Client: The target is a DUF1428 family protein from Nitrososphaerota: MAMNKSDATEMEKETGSQIQLIVGRVPKKNHDAALQIYKQSSDLFRKYGLLRSKLFQLNNTKTYDDMDLTNIANTVSASQDEEVWVELQYYRDRKHLDEVRAKCGDDENMGRLYKQSLDLLTPGSSFIFGEFDRLSV

The starting design is an 85-residue minibinder: SGESAIDLLRRVLRQMGPFLPFLKFFLKEFSKEYGLDESKISPNLSKLFSSGDVDKIIAYLINEVGLTEDDLRKFAEFLEKKLNN

Modelled complex:
């Protein structure tokens, strides 16, 4: 059954038209601590209007050289002692993302959580991110 | 050799990317550690820092907070340590 325009509009209201993708390398020993930081951070982002957050851990590090496919673990230079996590944050639109980001920047608890997350990452590592518009299909 | 303090800070601030709104907390920490006057740090910096306009941020630090070239270099080095450790 094809989704009508009303149903598509309702889904767009729930997930919006803008996402931020964040890829991180998390030492295996820090899994539980990093997850607690994510849960607290996600709650604060939602307080300021984040529509949705999804968190995933990479579960397949195989390469498929015969198919010219590169595994993301290699792209981000993850070691055997690290996990690769992906967070997807959903916003209504770019303006909404900017508003939430600004409000989180004024929250001292968000600042503390961000600094704590840096302590849990591999020294010298950084988050990889992307900001994406929803394509019309 | 010879990267200016402004060029160094610009590069570091661009490294922060979407995390630039948290610069305020690092600036406060830096100010405490180096004995600078925290009262010059505006409470409403989020729009400026979230804009991603690194040159406007640096101009604010120079013109409103009053950081010298030496302060800017120290702050850039402070940030590099925090972001890479």
């Amino acid at each position: 059954m094809a989704m009508n325009k009303s149903d598509a509009t309702e889904m767009e209201k729930e997930t919006g038209s803008q996402i931020q993708l964040i890829v991180g390398r998390v030492p295996k020993k820090n899994h539980d601590a990093a997850l607690q930081i994510y849960k607290q951070s996600s709650d604060l982002f939602r307080k300021y209007g984040l529509l949705r957050s999804k968190l995933f851990q990479l579960n397949n590090t195989k390469t498929y050289d015969d198919m010219d496919l590169t595994n993301i673990a290699n792209t981000v230079s993850a070691s055997q002692d690290e996990e690769v996590w992906v967070e997807l944050q959903y916003y209504r639109d770019r303006k909404h993302l900017d508003e939430v980001r600004a409000k989180c920047g004024d929250d001292e608890n968000m600042g503390r959580l961000y600094k704590q997350s840096l302590d849990l990452l591999t020294p010298g590592s950084s988050f990889i991110f992307g900001e994406f518009d929803r394509l019309s299909v | 050799s010879g990267e200016s303090a402004i060029d160094l800070l610009r590069r570091v601030l661009r490294q922060m990317g979407p995390f630039l709104p948290f610069l305020k907390f690092f600036l406060k920490e830096f100010s405490k550690e180096y004995g600078l006057d925290e009262s010059k740090i505006s409470p409403n910096l989020s729009k400026l820092f979230s804009s991603g306009d690194v040159d406007k941020i640096i101009a604010y630090l120079i013109n409103e907070v009053g950081l010298t070239e030496d302060d800017l270099r120290k702050f850039a080095e402070f940030l590099e340590k925090k972001l890479n450790n």

How does it sit?

Consultant: Mainly on its second helix. There, P18 rests against target F129, F19 against Y114 and F127, and P21 against R101. Binder F22, F25 and F26 cover the target stretch from G105 to K115, while K24 and E29 form salt bridges with target D106 and K115. From the third helix, S46 and S50 meet target A102, and near the binder's end L83 meets target L118. Every structure and outcome here comes from computation, not from an assay.

Client: Quick sanity check on the binder swap S50V: gain, loss, or wash?

Consultant: A predicted wash. Serine touches only target A102, whereas the branched valine also reaches D98 and R101. The wider contact brings no clear benefit here, so the parent sequence, our best so far, stays.

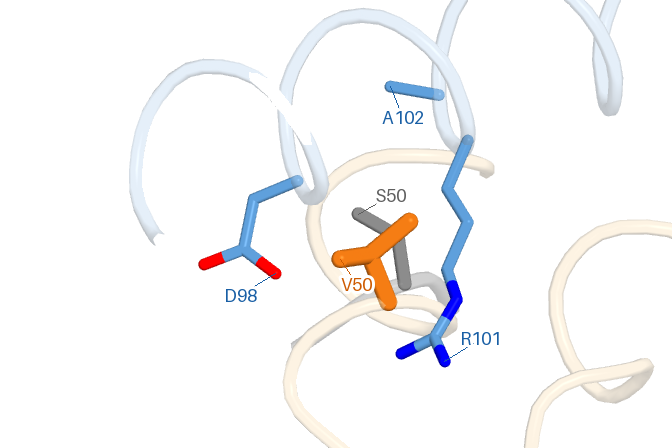
S50V beside target D98, R101 and A102, with the old side chain gray, the new one orange and target residues blue. Throughout, dashed lines are the polar contacts of just the one model drawn; the discussion ignores those that don't recur across predictions.

Client: If we introduce F22W and S46V, should we expect the binder to improve?

Consultant: No, expect a decline. F22 fits against target G105, M110, G111 and Y114, and S46 hydrogen-bonds to target D106. Tryptophan may be too bulky, and valine lacks the hydroxyl, but with no reliable placement for this variant, neither can be singled out.

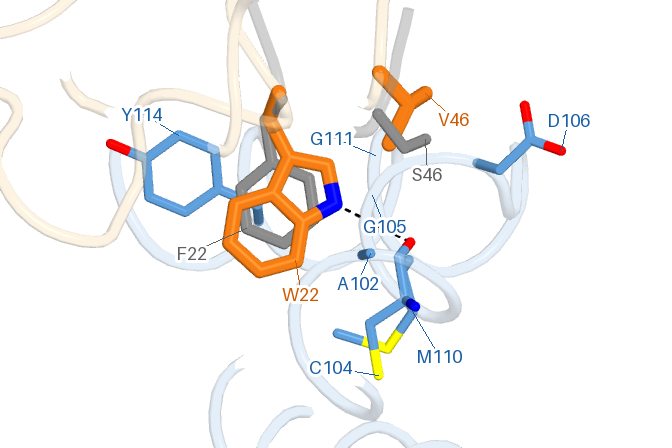
F22W and S46V near target A102, G105, D106, M110 and Y114.

Client: What's the likely effect of L83F with N84H?

Consultant: Likely no real change. Phenylalanine meets target L118 as leucine does. H84 adds contact with target P123 and retains the backbone hydrogen bond to G124, which needs no particular side chain. Neither swap is kept.

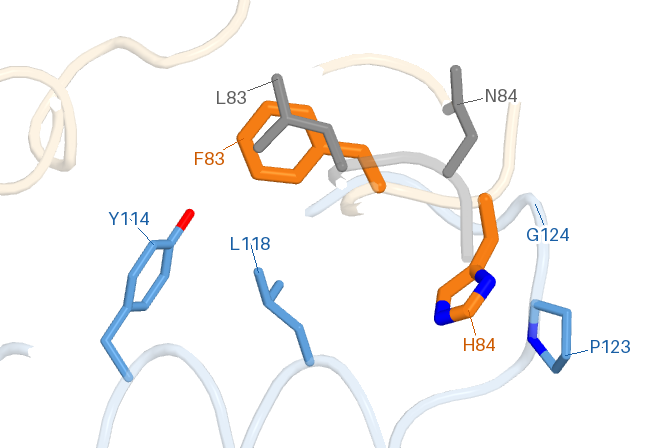
L83F and N84H with target Y114, L118, P123 and G124.

Client: How would you characterise the impact of F25N and S46Y on the bound state?

Consultant: It is predicted to be destabilised. F25 lies across target G105, D107, E108 and G111, a surface that small, polar asparagine may cover poorly. Tyrosine may also crowd the spot where S46 bonds to target D106. Both are inferences, since the new arrangement is uncertain.

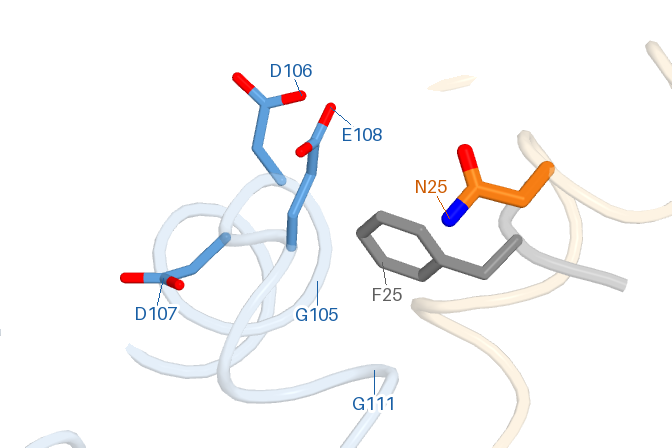
F25N alongside target G105, D107, E108 and G111.

Client: Can you tell me whether P18Y damages the interface?

Consultant: Yes, binding likely suffers. The compact proline sits against target F129, and there may be no room for a large aromatic ring, though the variant's position is too uncertain to confirm that.

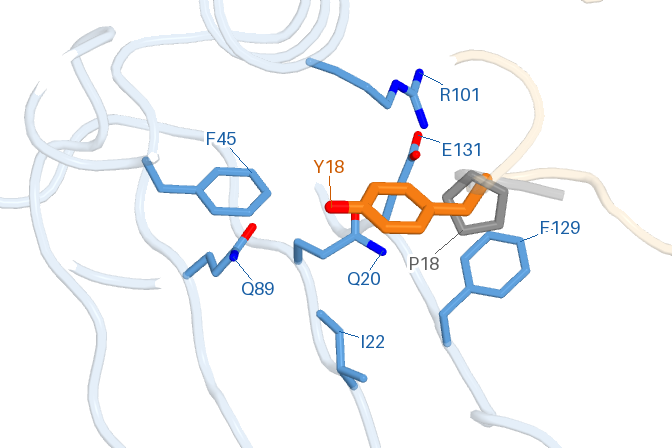
P18Y among target residues including F45, R101 and F129.

Client: Is the interaction likely to be reinforced by F19N and K82E?

Consultant: Yes, likely reinforced. N19 gives up phenylalanine's contact with target F127 but stays against Y114 and hydrogen-bonds to it. In the fifth helix, K82 only grazes target L118, whereas E82 pairs with the positive K115, despite target D119 nearby. Binder E29 loses its own bridge to that lysine, and F25 shifts toward target R112 and K115. Either swap could be responsible, and both enter the parent sequence.

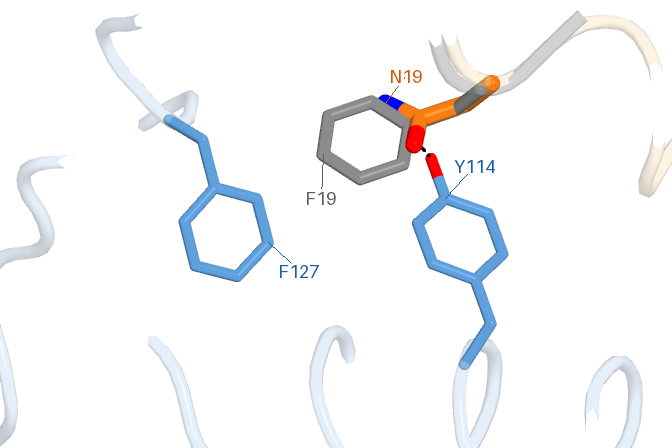
F19N next to target Y114 and F127.

Client: Quick check on P43R with E82W: gain, loss, or wash?

Consultant: A large predicted loss. Tryptophan cannot keep E82's salt bridge to target K115, and replacing P43, which only brushes target D106, may loosen a binder loop. No dependable structure is available to separate those explanations.

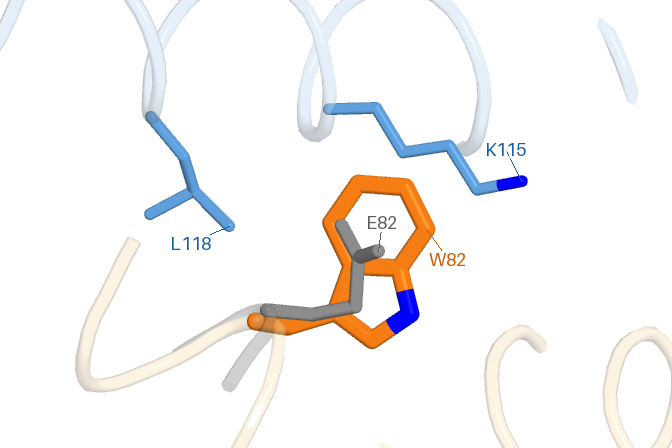
E82W near target K115 and L118.

Client: If we introduce P21M, should we expect an improvement?

Consultant: Yes, improvement expected. Proline touches only target R101, while methionine extends from the second helix to target F45 and C104 as well. Its flexible, nonpolar chain plausibly fills a hydrophobic patch beyond proline's reach. Some contacts elsewhere shift, including loss of binder N84's backbone bond to target G124. M21 joins the parent sequence.

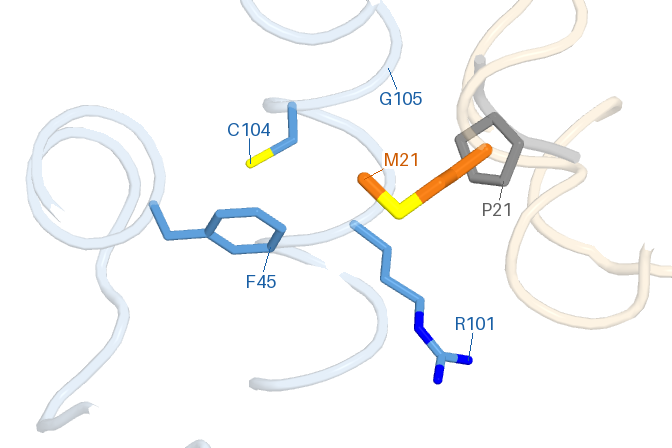
P21M with target F45, R101, C104 and G105.

Client: What's the likely effect of F25Y?

Consultant: Likely little change. Both rings lie against target G111, R112 and K115, so the added hydroxyl seems tolerated without contributing much. F25 stays.

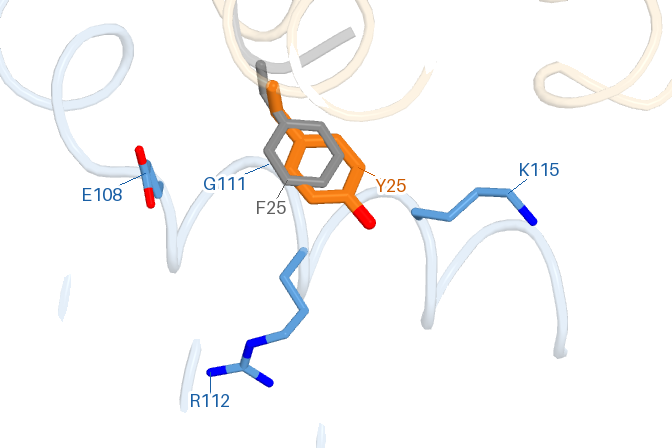
F25Y beside target E108, G111, R112 and K115.

Client: How would you characterise the impact of L45A together with S50V?

Consultant: The modelled bound state is greatly stabilised. In this parent sequence S50 hardly reaches the target, while V50 settles against target D98, R101 and A102. Binder position 45 only skims target D106 either way, but K24 and the S46 backbone gain contacts with that aspartate. Since S50V alone is neutral in the earlier step, the smaller alanine may help the third helix settle, or valine may depend on the intervening swaps. Both are carried forward.

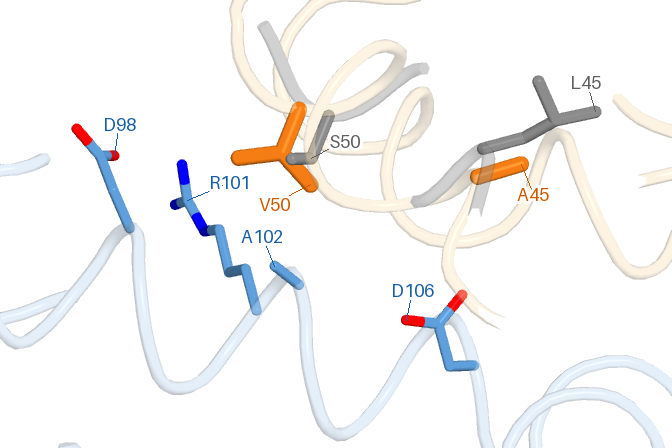
S50V and L45A with target D98, R101, A102 and D106.

Client: Can you tell me whether M21P with A45L damages the interface?

Consultant: Yes, binding likely suffers. Restoring proline keeps contact with target R101 but loses target F45, which fits the idea that methionine's reach matters. The restored leucine remains marginal to target D106, though it may share the blame. The parent sequence stands.

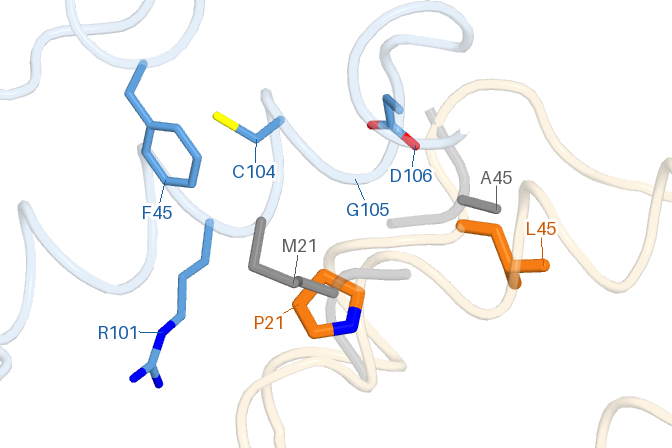
M21P and A45L near target F45, R101, C104 and D106.

Client: Is the interaction likely to be reinforced by P43D?

Consultant: No, likely left as is. Either loop residue scarcely contacts target D106, so proline does not appear essential here. The swap is not kept.

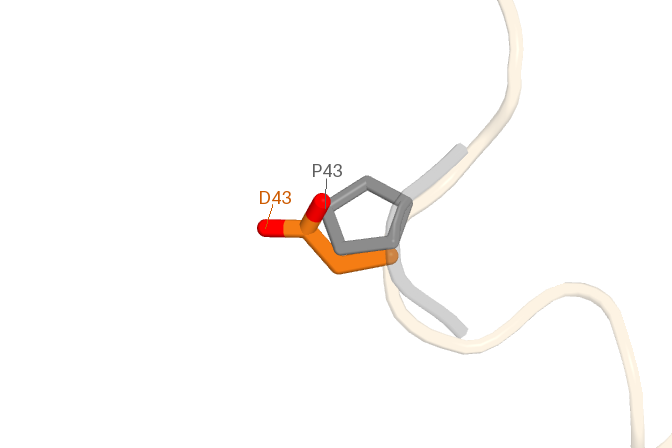
P43D in a binder loop, with no target residue close enough to show.

Client: Sanity check on N63K and L83M: gain, loss, or wash?

Consultant: A wash, by prediction. Position 63, in the fourth helix, makes no lasting target contact with either side chain. Methionine simply takes over leucine's nonpolar contact, now with target Y114. The parent sequence is unchanged.

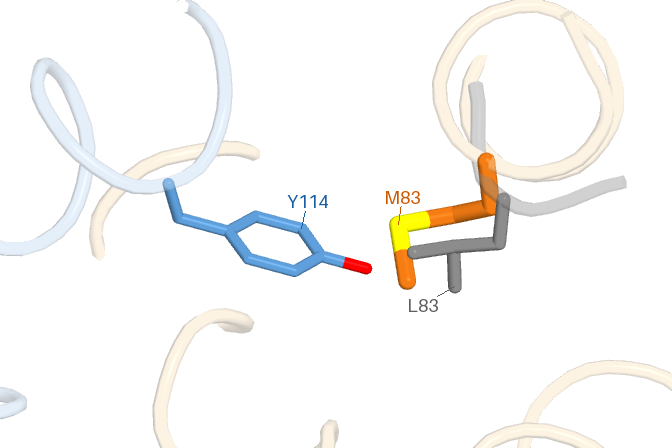
L83M beside target Y114.

Client: Should we expect K47A to improve the binder?

Consultant: No, expect no meaningful change. Lysine and alanine alike only graze target A102 from the third helix, so there seems little to gain or lose. K47 stays.

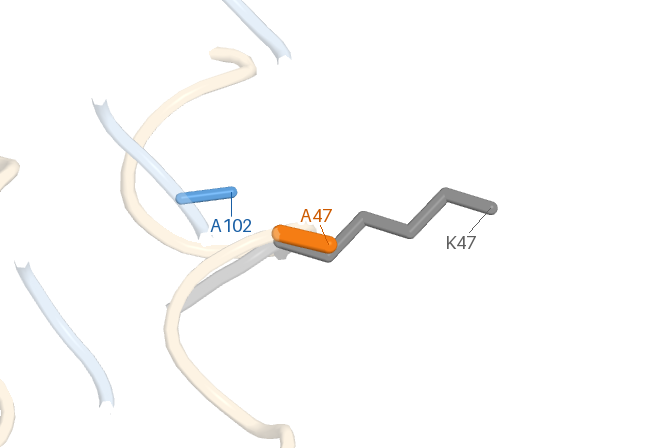
K47A near target A102.

Client: What's the likely effect of P43N with A45Y?

Consultant: Likely a loss in binding. Both positions lose their faint contact with target D106, and so go K24's packing and S46's backbone hydrogen bond to it. A bulky residue at binder position 45 may unsettle this region, although the step does not isolate it.

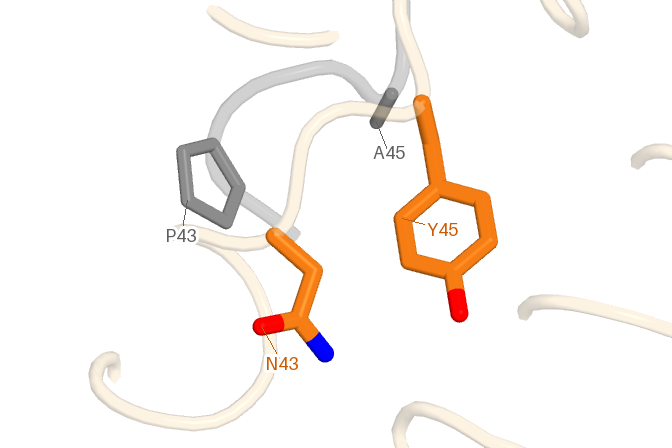
P43N and A45Y, with the old binder overlaid on the new pose and no target residue near enough to draw.

Client: How would you characterise the impact of F22D and N85H?

Consultant: The bound state is predicted to be destabilised. F22 contacts target M110 and Y114, whereas aspartate keeps only Y114 and brings a charge to a largely nonpolar patch. That is the plausible cost, though the swaps are not separated. At the binder's tip, N85 brushes target P123, while H85 makes a backbone hydrogen bond to G124. Neither swap is kept.

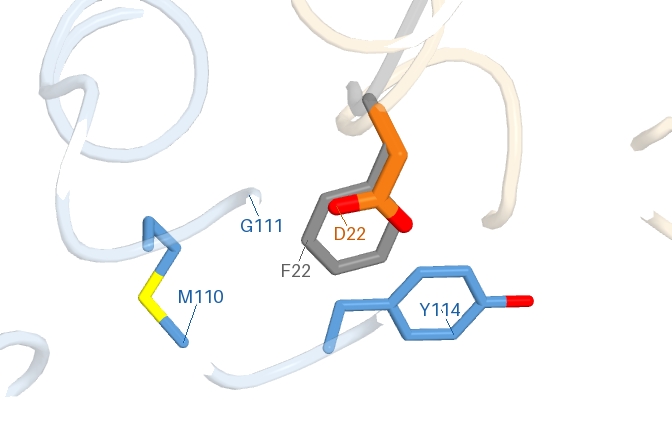
F22D with target M110, G111 and Y114.

Client: Which design ranks highest overall?

Consultant: The one carrying F19N, P21M, L45A, S50V and K82E, which is predicted to bind far better than the start, with a confidently modelled interface: SGESAIDLLRRVLRQMGPNLMFLKFFLKEFSKEYGLDESKISPNASKLFVSGDVDKIIAYLINEVGLTEDDLRKFAEFLEKELNN

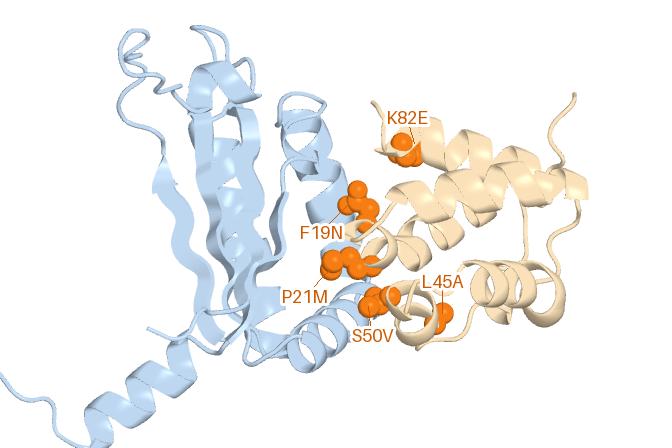
The whole final complex, with the target pale blue, the binder pale orange and side chains that differ from the start as orange spheres.

Client: So what does this target want from a binder?

Consultant: The predictions favor a mostly nonpolar face on the second helix: compact P18 against target F129, long M21 reaching target F45 and R101, F22 on target M110 and Y114, and F26 on Y114 too. At binder position 25, phenylalanine or tyrosine serves.

Around that face, they favor matched polar partners: K24 and S46 for target D106, K28 for target E108, and, judged as a pair, N19 for target Y114 and E82 for target K115. On the third helix, they favor small A45 together with branched V50.

Binder positions 43, 47, 63, 83 and 84 each tolerate some change without predicted benefit. Avoid tyrosine at 18 and, on the less certain evidence of paired swaps, tryptophan or aspartate at 22, asparagine at 25, bulk at 45 or 46, and tryptophan in place of the acid at 82.